The target is a DUF2971 domain-containing protein from Sphingomonadaceae, or possibly one domain of it: MLLYHFVPSHWGLQNIQRRRVKVATLDALNDPFEMLAATSPSRAHRAAFRRAKAERAAAVGLLCFSRNWSNPVQWSHYADGHKGLCLGFEVDDARCRPVRYRKKRVAFDPHGLDDPAAAKVLIESLMTVKFAHWAYEEEVRVWEDLATCDHEGDNRFKRFSNVMSLKEVILGAECDTGRQAITAKLGDLAPTVRLRDARLAFKRFAVTEQLDSRRWQ

The starting binder is a 63-residue minibinder with two helices: MTEAEVEEEHKWLLRLSELYVRIIAEAFGRDDPETVERRLAAVRAENRREREEALAEARRRAQ

Co-folded model of the target and the binder:
């Protein structure tokens, strides 16, 4: 599956040069497991939830991708106001967890774990549920074992591999770096990575590809 | 903290910890069933030990 990661240009250049992407920790995210805690009526249940997360989920990280690179809101929020990059990855379909967008919270019954079918449905829902107003992101998640990641201070990184390979680099419409700088950072990946320039469409405020090579950055 | 509060908190802590073990195994798709059962057994044993310690403390404070 071809998936997209928006990033400021300095982080994008580092990702390309170091052949890795930053992994988000659950402490740093709007965690779908926090949605479950928020629907629980008991103070004791919510306290237990915080402990279980702290003790069990600390080893888990998340890579967040989008199926869609052409949405200007994501360029604005995640790519330094269109000055950054969008990295296109081929990700093994078995690793991909498309987000489902719902208007209501997932209910939790602790006894639901006693039925394997109900437990599987609950687990899948908790992995992939987000509020419907975020649907424009078209998010796909990849869950990572932080023990397998590179560690630098509080940051965690996942290396490129045959199950997550860089295929495209898309320069933002206002990108503050150029194709030559990116090609230099790509090194031996350059023959297999497609460079694309984004531009704003005249008739609509949408992101599209710059096909006129005379305008490439 | 009362004995009743200790029992309620550790009951939910156990169920949620087991849920996290299963979610993580599914998310990674790499853990075999024997490894998952071993992790569940470890969670249950840890919860049992901590619950017993917390109950003993609650009983001492009630004296």
């Amino acid at each position: 599956m071809l998936l997209y990661h928006f990033v400021p240009s300095h982080w994008g250049l580092q990702n390309i040069q170091r052949r890795r992407v930053k992994v988000a920790t659950l402490d740093a995210l709007n965690d779908p497991f926090e949605m479950l805690a928020a629907t629980s009526p008991s103070r004791a249940h919510r306290a237990a939830f915080r402990r279980a997360k702290a003790e069990r989920a600390a080893a888990v990280g998340l890579l967040c991708f989008s199926r869609n690179w052409s949405n200007p809101v994501q360029w604005s929020h995640y790519a330094d106001g269109h000055k950054g990059l969008c990295l296109g990855f081929e990700v093994d379909d078995a690793r991909c967890r498309p987000v489902r967008y719902r208007k209501k919270r997932v209910a939790f019954d602790p006894h639901g774990l006693d039925d394997p079918a109900a437990a599987k449905v609950l687990i899948e829902s908790l992995m992939t549920v987000k509020f419907a107003h975020w649907a424009y992101e078209e998010e796909v998640r990849v869950w990572e074992d932080l023990a397998t990641c590179d560690h630098e201070g509080d940051n965690r990184f996942k290396r490129f591999s045959n199950v997550m390979s860089l295929k495209e680099v898309i320069l933002g419409a206002e990108c503050d770096t150029g194709r030559q700088a990116i090609t230099a950072k790509l090194g031996d990946l350059a023959p297999t990575v497609r460079l694309r320039d984004a531009r704003l469409a005249f008739k609509r405020f949408a992101v599209t590809e710059q096909l006129d090579s005379r305008r490439w950055q | 903290m009362t004995e009743a509060e200790v029992e309620e908190e550790h009951k939910w802590l156990l169920r949620l910890s087991e849920l996290y073990v299963r979610i993580i195994a599914e998310a990674f798709g790499r853990d075999d069933p024997e490894t998952v059962e071993r992790r569940l057994a470890a969670v249950r044993a840890e919860n049992r030990r901590e619950r017993e310690e917390a109950l003993a403390e609650a009983r001492r404070r009630a004296q």

The site on the target is mostly helical. One stretch sets the small side chains of A44, A47, A48 and A52 among H45, R51, E55 and R56, and another mixes L113, A119 and I123 with D114, K120 and E124. Strands supply V60, W143, E144 and D145. All structures and binding effects described here are computed, and none has been tested experimentally.

Round 1 makes E8V/Y20I in the binder's first helix. The starting design, our first parent sequence, cannot be placed reliably on the target, so the old residues have no contacts to assign. In the E8V/Y20I variant, predicted recognition of the target is poorer. Its placement is also uncertain, leaving no structural explanation, and the parent stays.

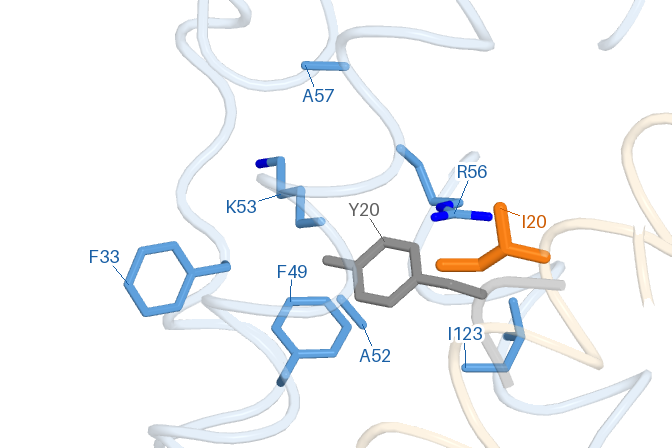
Binder mutation Y20I is shown with the old side chain in gray, the new one in orange, and target residues including F33, A52 and R56 in blue. Each close-up shows one of several predicted models, with close polar atoms joined by dashes; a bond that most other predictions lack is treated as absent in the text.

Round 2 changes one residue in each helix with S17V/E46D, again without known contacts. Once these mutations are made, the binder is expected to grip the target more loosely than the parent does. The model still offers no dependable interface to interpret, and both are dropped.

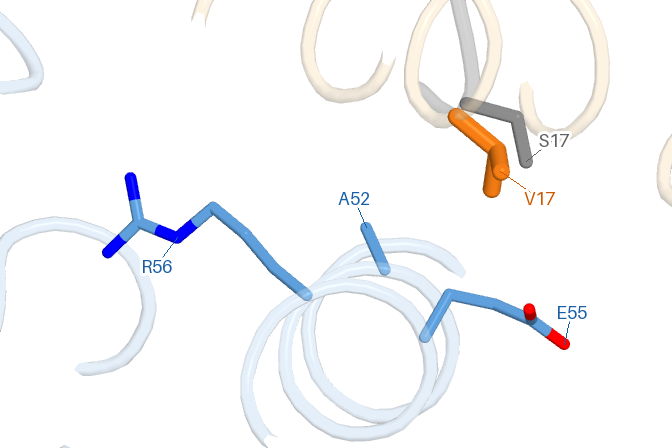
Binder mutation S17V is shown with target residues A52, E55 and R56.

Round 3 replaces two charged residues of the first helix, neither with assignable contacts, through E9Y/R22Y. Introduced into the parent sequence, the pair produces a large predicted gain in binding. The binder now takes a defined position, with Y9 lying against target A44, A47 and A48, while Y22 makes no consistent contact. Alanines leave room on a helix surface for a broad ring, so Y9 is the likelier contributor, although this round does not separate the two. Both are carried forward.

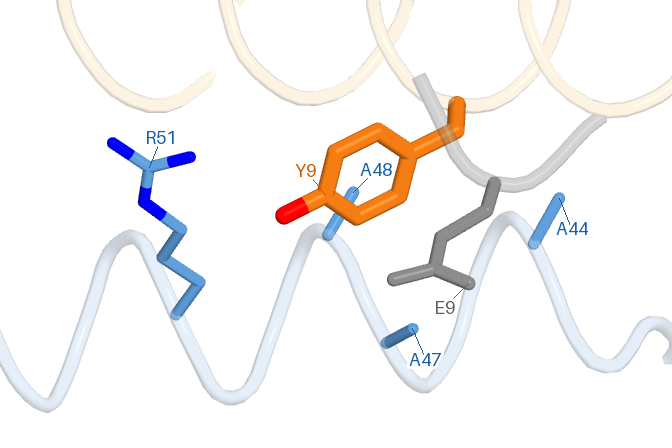
Binder mutation E9Y is shown with target residues A44, A47, A48 and R51.

Round 4 tests E8I/L19Y. Binder E8 hydrogen-bonds to target S42 and touches A44, while L19 rests on target A119 and I123. If these mutations are made, the binder is predicted to bind worse. I8 only grazes target F108, Y19 meets target K120, I123 and E124, and the binder shifts. The lost hydrogen bond or the bulkier ring could be responsible, and neither mutation is kept.

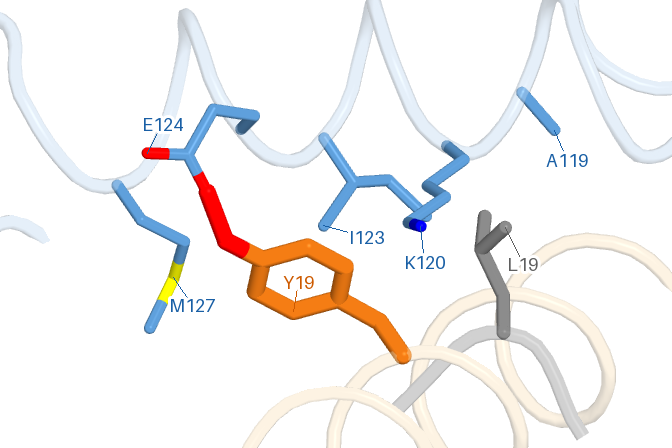
Binder mutation L19Y is shown with target residues A119, K120, I123 and E124.

Round 5 makes L13P/Y20D. Binder L13 sits against target R51 and A52, and Y20 against target F33 and R56. In this variant, modeled recognition is far poorer, so the parent stands. No reliable placement remains. Proline tends to disrupt a helix and aspartate puts a charge where a ring was packed, so either could explain the loss.

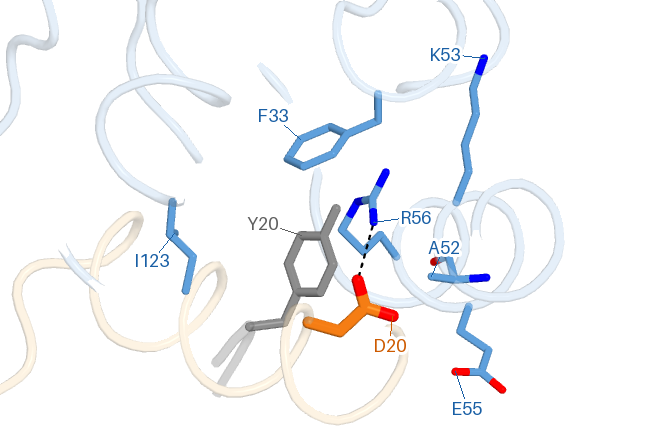
Binder mutation Y20D is shown with target residues including F33, A52 and R56.

Round 6 makes Y9L alone, replacing the ring that covers target A44, A47 and A48. With this change, the binder is expected to hold the target far more loosely than the parent does. It also loses its defined position. Leucine is hydrophobic and suits helices, so this patch seems to need something more, probably the reach and flat face of tyrosine. Y9 stays.

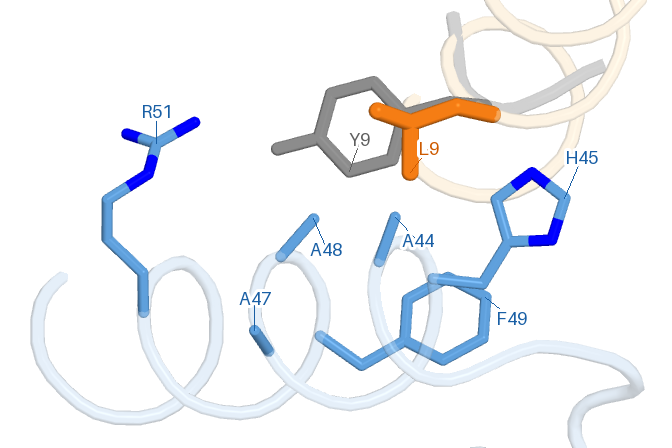
Binder mutation Y9L is shown with target residues including A44, A47 and A48.

Round 7 tests W12R/F28L. Binder W12 contacts target H45, P110 and L113, and F28 nestles against target V60, W143, E144 and D145. In the parent sequence, the pair produces a large computed loss in binding. R12 hydrogen-bonds to target H45 and forms a salt bridge with D114 but leaves P110 and L113. L28 no longer reaches target V60, and binder E8 loses its bond to target S42. New polar contacts apparently cannot repay the lost packing, and both mutations are discarded.

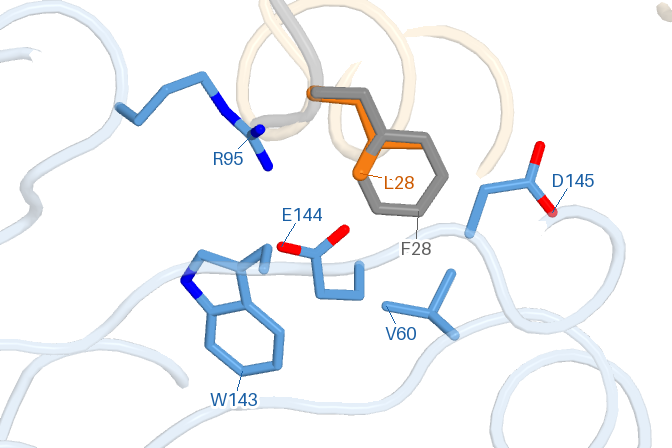
Binder mutation F28L is shown with target residues V60, W143, E144 and D145.

Round 8 makes K11Y, replacing a lysine that forms a salt bridge with target D114. If this mutation is made, the binder is predicted to bind about equally well. Y11 just brushes target H111, and binder R15 picks up contact with target P110. Either the salt bridge is worth little or the new contacts offset it. The parent keeps K11.

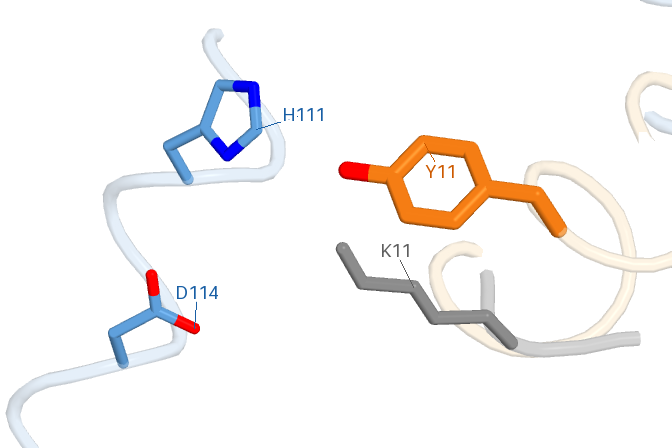
Binder mutation K11Y is shown with target residues H111 and D114.

Round 9 changes two neighbors with E8D/Y9R. Binder E8 engages target S42 and A44, and Y9 covers the target's alanine patch. In the E8D/Y9R variant, predicted recognition is much poorer, and the parent is unchanged. The binder again lacks a settled position. Removing the tyrosine may be enough to explain this, as round 6 suggests, though the shorter acid could contribute.

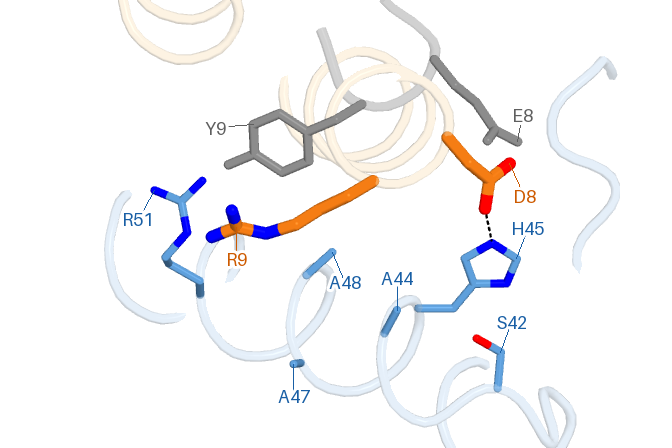
Binder mutations E8D/Y9R are shown with target residues including S42, A44, A47 and A48.

Round 10 makes I24N/E46K. Binder I24 touches target R56 and V60, whereas E46, on the second helix, has no lasting partner on the target. Once the pair is made, the binder is expected to grip more tightly than the parent does. N24 hydrogen-bonds to target R56, and K46 forms a salt bridge with target E55 despite the nearby positive charge of R51. Binder L16 gains contact with target A52, while Y20 loses target F33. Either new polar pairing could underlie the gain, and both mutations join the parent.

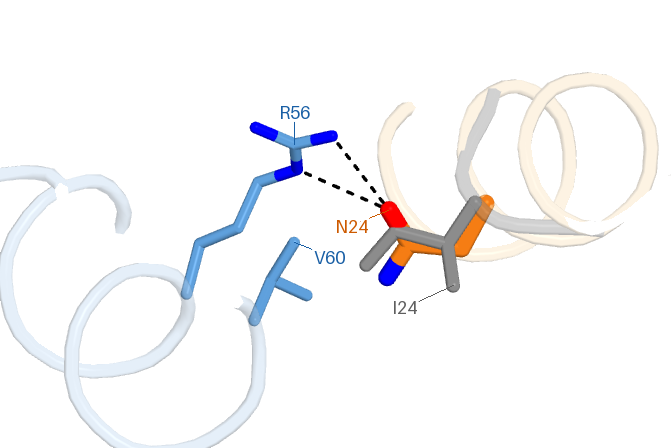
Binder mutation I24N is shown with target residues R56 and V60.

Round 11 tests E8D/F28K, altering the glutamate bonded to target S42 and the ring lying on the target's strands. Introduced into the parent sequence, these mutations produce a predicted loss in binding. D8 touches target A44 without bonding to S42, K28 keeps only target D145, now through a salt bridge, and the binder moves. Aspartate may be too short, and lysine may cover too little surface. Neither is retained.

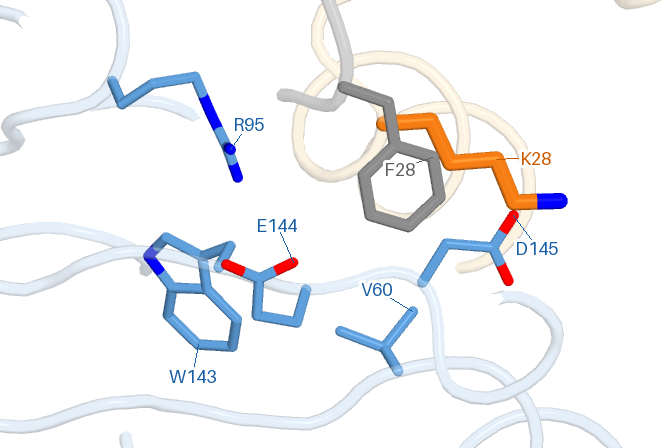
Binder mutation F28K is shown with target residues V60, W143, E144 and D145.

Round 12 makes Y20L, at a tyrosine that now lies against target A52 and R56. With this single mutation, the binder is predicted to bind better. L20 keeps contact with target R56 and reaches F33, suggesting that a smaller nonpolar side chain fits more comfortably. The isoleucine of round 1 is no direct comparison, since it branches differently and came with another mutation in a different parent. L20 is carried forward.

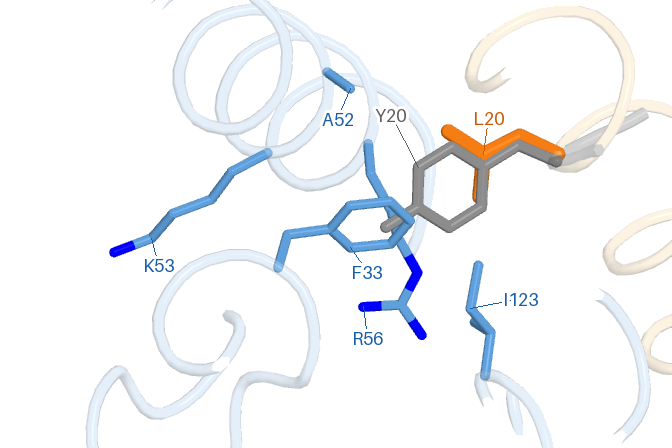
Binder mutation Y20L is shown with target residues including F33, A52 and R56.

Round 13 tests L19I/A27Q. Binder L19 now touches target A119 and K120, and A27 touches target W143. In this variant, modeled recognition is better. I19 adds target I123, while Q27 keeps target W143 and hydrogen-bonds to R56. Farther away, binder E8 gains a hydrogen bond to target H45. Fuller packing and a second amide partner for the target's arginine may both help, and the pair enters the parent.

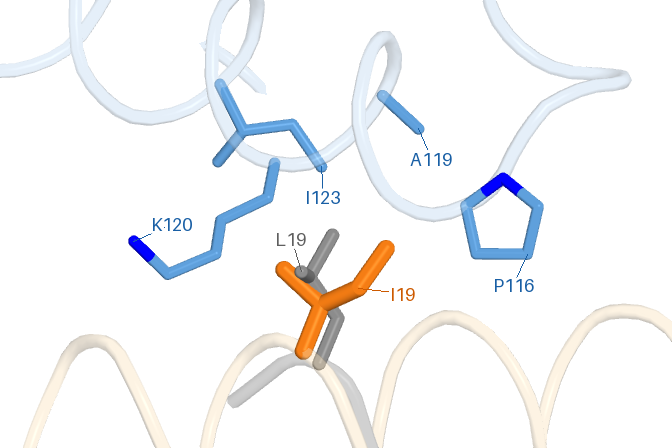
Binder mutation L19I is shown with target residues P116, A119, K120 and I123.

Round 14 makes E26R/Q27A. Binder E26 has a backbone hydrogen bond with target R97 and a salt bridge with K120, but lies near the target's like-charged E124. Q27 engages target R56 and W143. Once both are changed, the expected grip is looser than the parent's. R26 pairs with target E124 in place of K120, A27 cannot bond to target R56, and binder E8 and W12 lose their bonds to target H45. The lost bonds plausibly outweigh any relief of repulsion, and the parent stays.

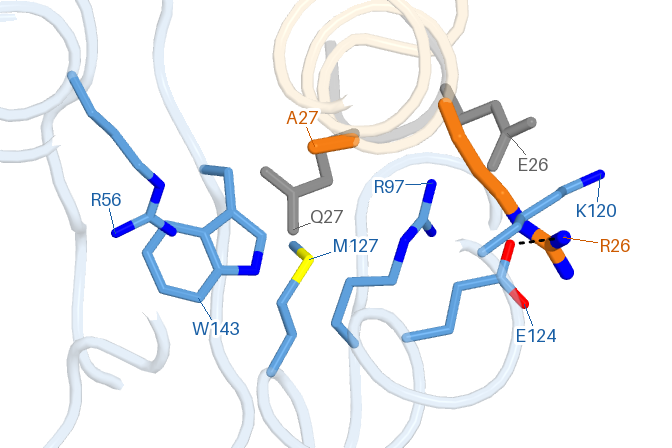
Binder mutations E26R/Q27A are shown with target residues including R56, K120, E124 and W143.

Round 15 tests E26Q/F28R, replacing the acid paired with target K120 and the ring against target V60 and W143. Placed in the parent sequence, the pair produces a computed loss in binding. Q26 trades the salt bridge for a hydrogen bond to target E124, R28 only skims the target, and binder R30 loses its salt bridge with target D145. Reduced packing and fewer charge pairs are both likely costs. Neither mutation is adopted.

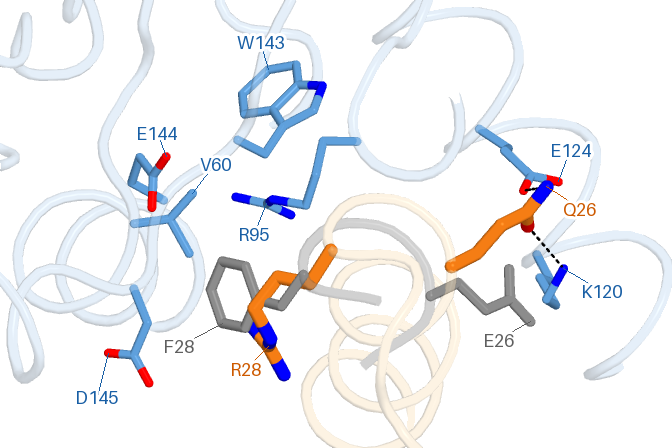
Binder mutations E26Q/F28R are shown with target residues including K120, E124, W143 and D145.

Round 16 makes L13N/F28Y. Binder L13 contacts target R51 and A52, and F28 contacts the target's four strand residues. If these mutations are made, the binder is predicted to bind far worse, so the parent holds. N13 loses target A52. Y28 keeps the ring's contacts and adds a backbone hydrogen bond with target R95, but binder R30 again parts from target D145. The contacts do not fully explain so large a drop, and asparagine's weak preference for helices may add to it.

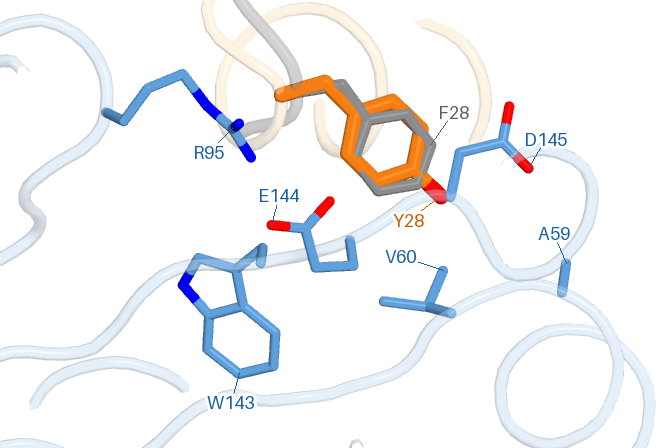
Binder mutation F28Y is shown with target residues including V60, R95, W143 and D145.

The best design overall comes from round 13, carries E9Y/L19I/Y20L/R22Y/I24N/A27Q/E46K, and is predicted to bind far better than the start, with a confidently modeled interface: MTEAEVEEYHKWLLRLSEILVYINAEQFGRDDPETVERRLAAVRAKNRREREEALAEARRRAQ

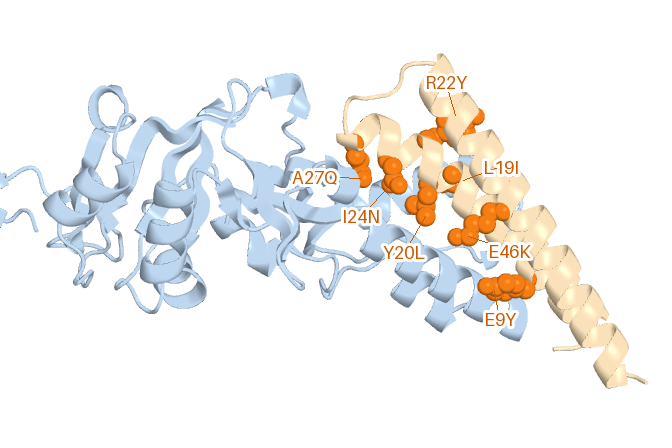
The final complex is shown with the target in pale blue, the binder in pale orange, and the side chains that differ from the start as orange spheres.

The predictions favor a binder whose first helix carries most of the interface, with aromatic residues toward both ends. Tyrosine at position 9 covers the target's alanine patch, W12 lies on target H45 and L113, and F28 meets target V60 and W143. Between them, aliphatic side chains are favored: L13, L16 and L20 around target A52, and I19 and I23 against target K120 and I123. Single mutations support Y9 and L20, while the other preferences rest on paired changes or contacts alone.

Around this core, the models favor glutamate at binder position 8 for target S42 and H45, and amides at 24 and 27 for target R56. Binder E26, R30 and K46 supply opposite charges for target K120, D145 and E55, respectively. Position 11 accepts lysine or tyrosine.

The predictions argue against leucine or a charged residue at binder position 9. With less certainty, they also disfavor proline or asparagine at 13, tyrosine at 19, aspartate at 20, and the replacements tried for E8, W12, E26 and F28. Trading an aromatic ring's packing for a new salt bridge accompanies weaker predicted binding at both 12 and 28.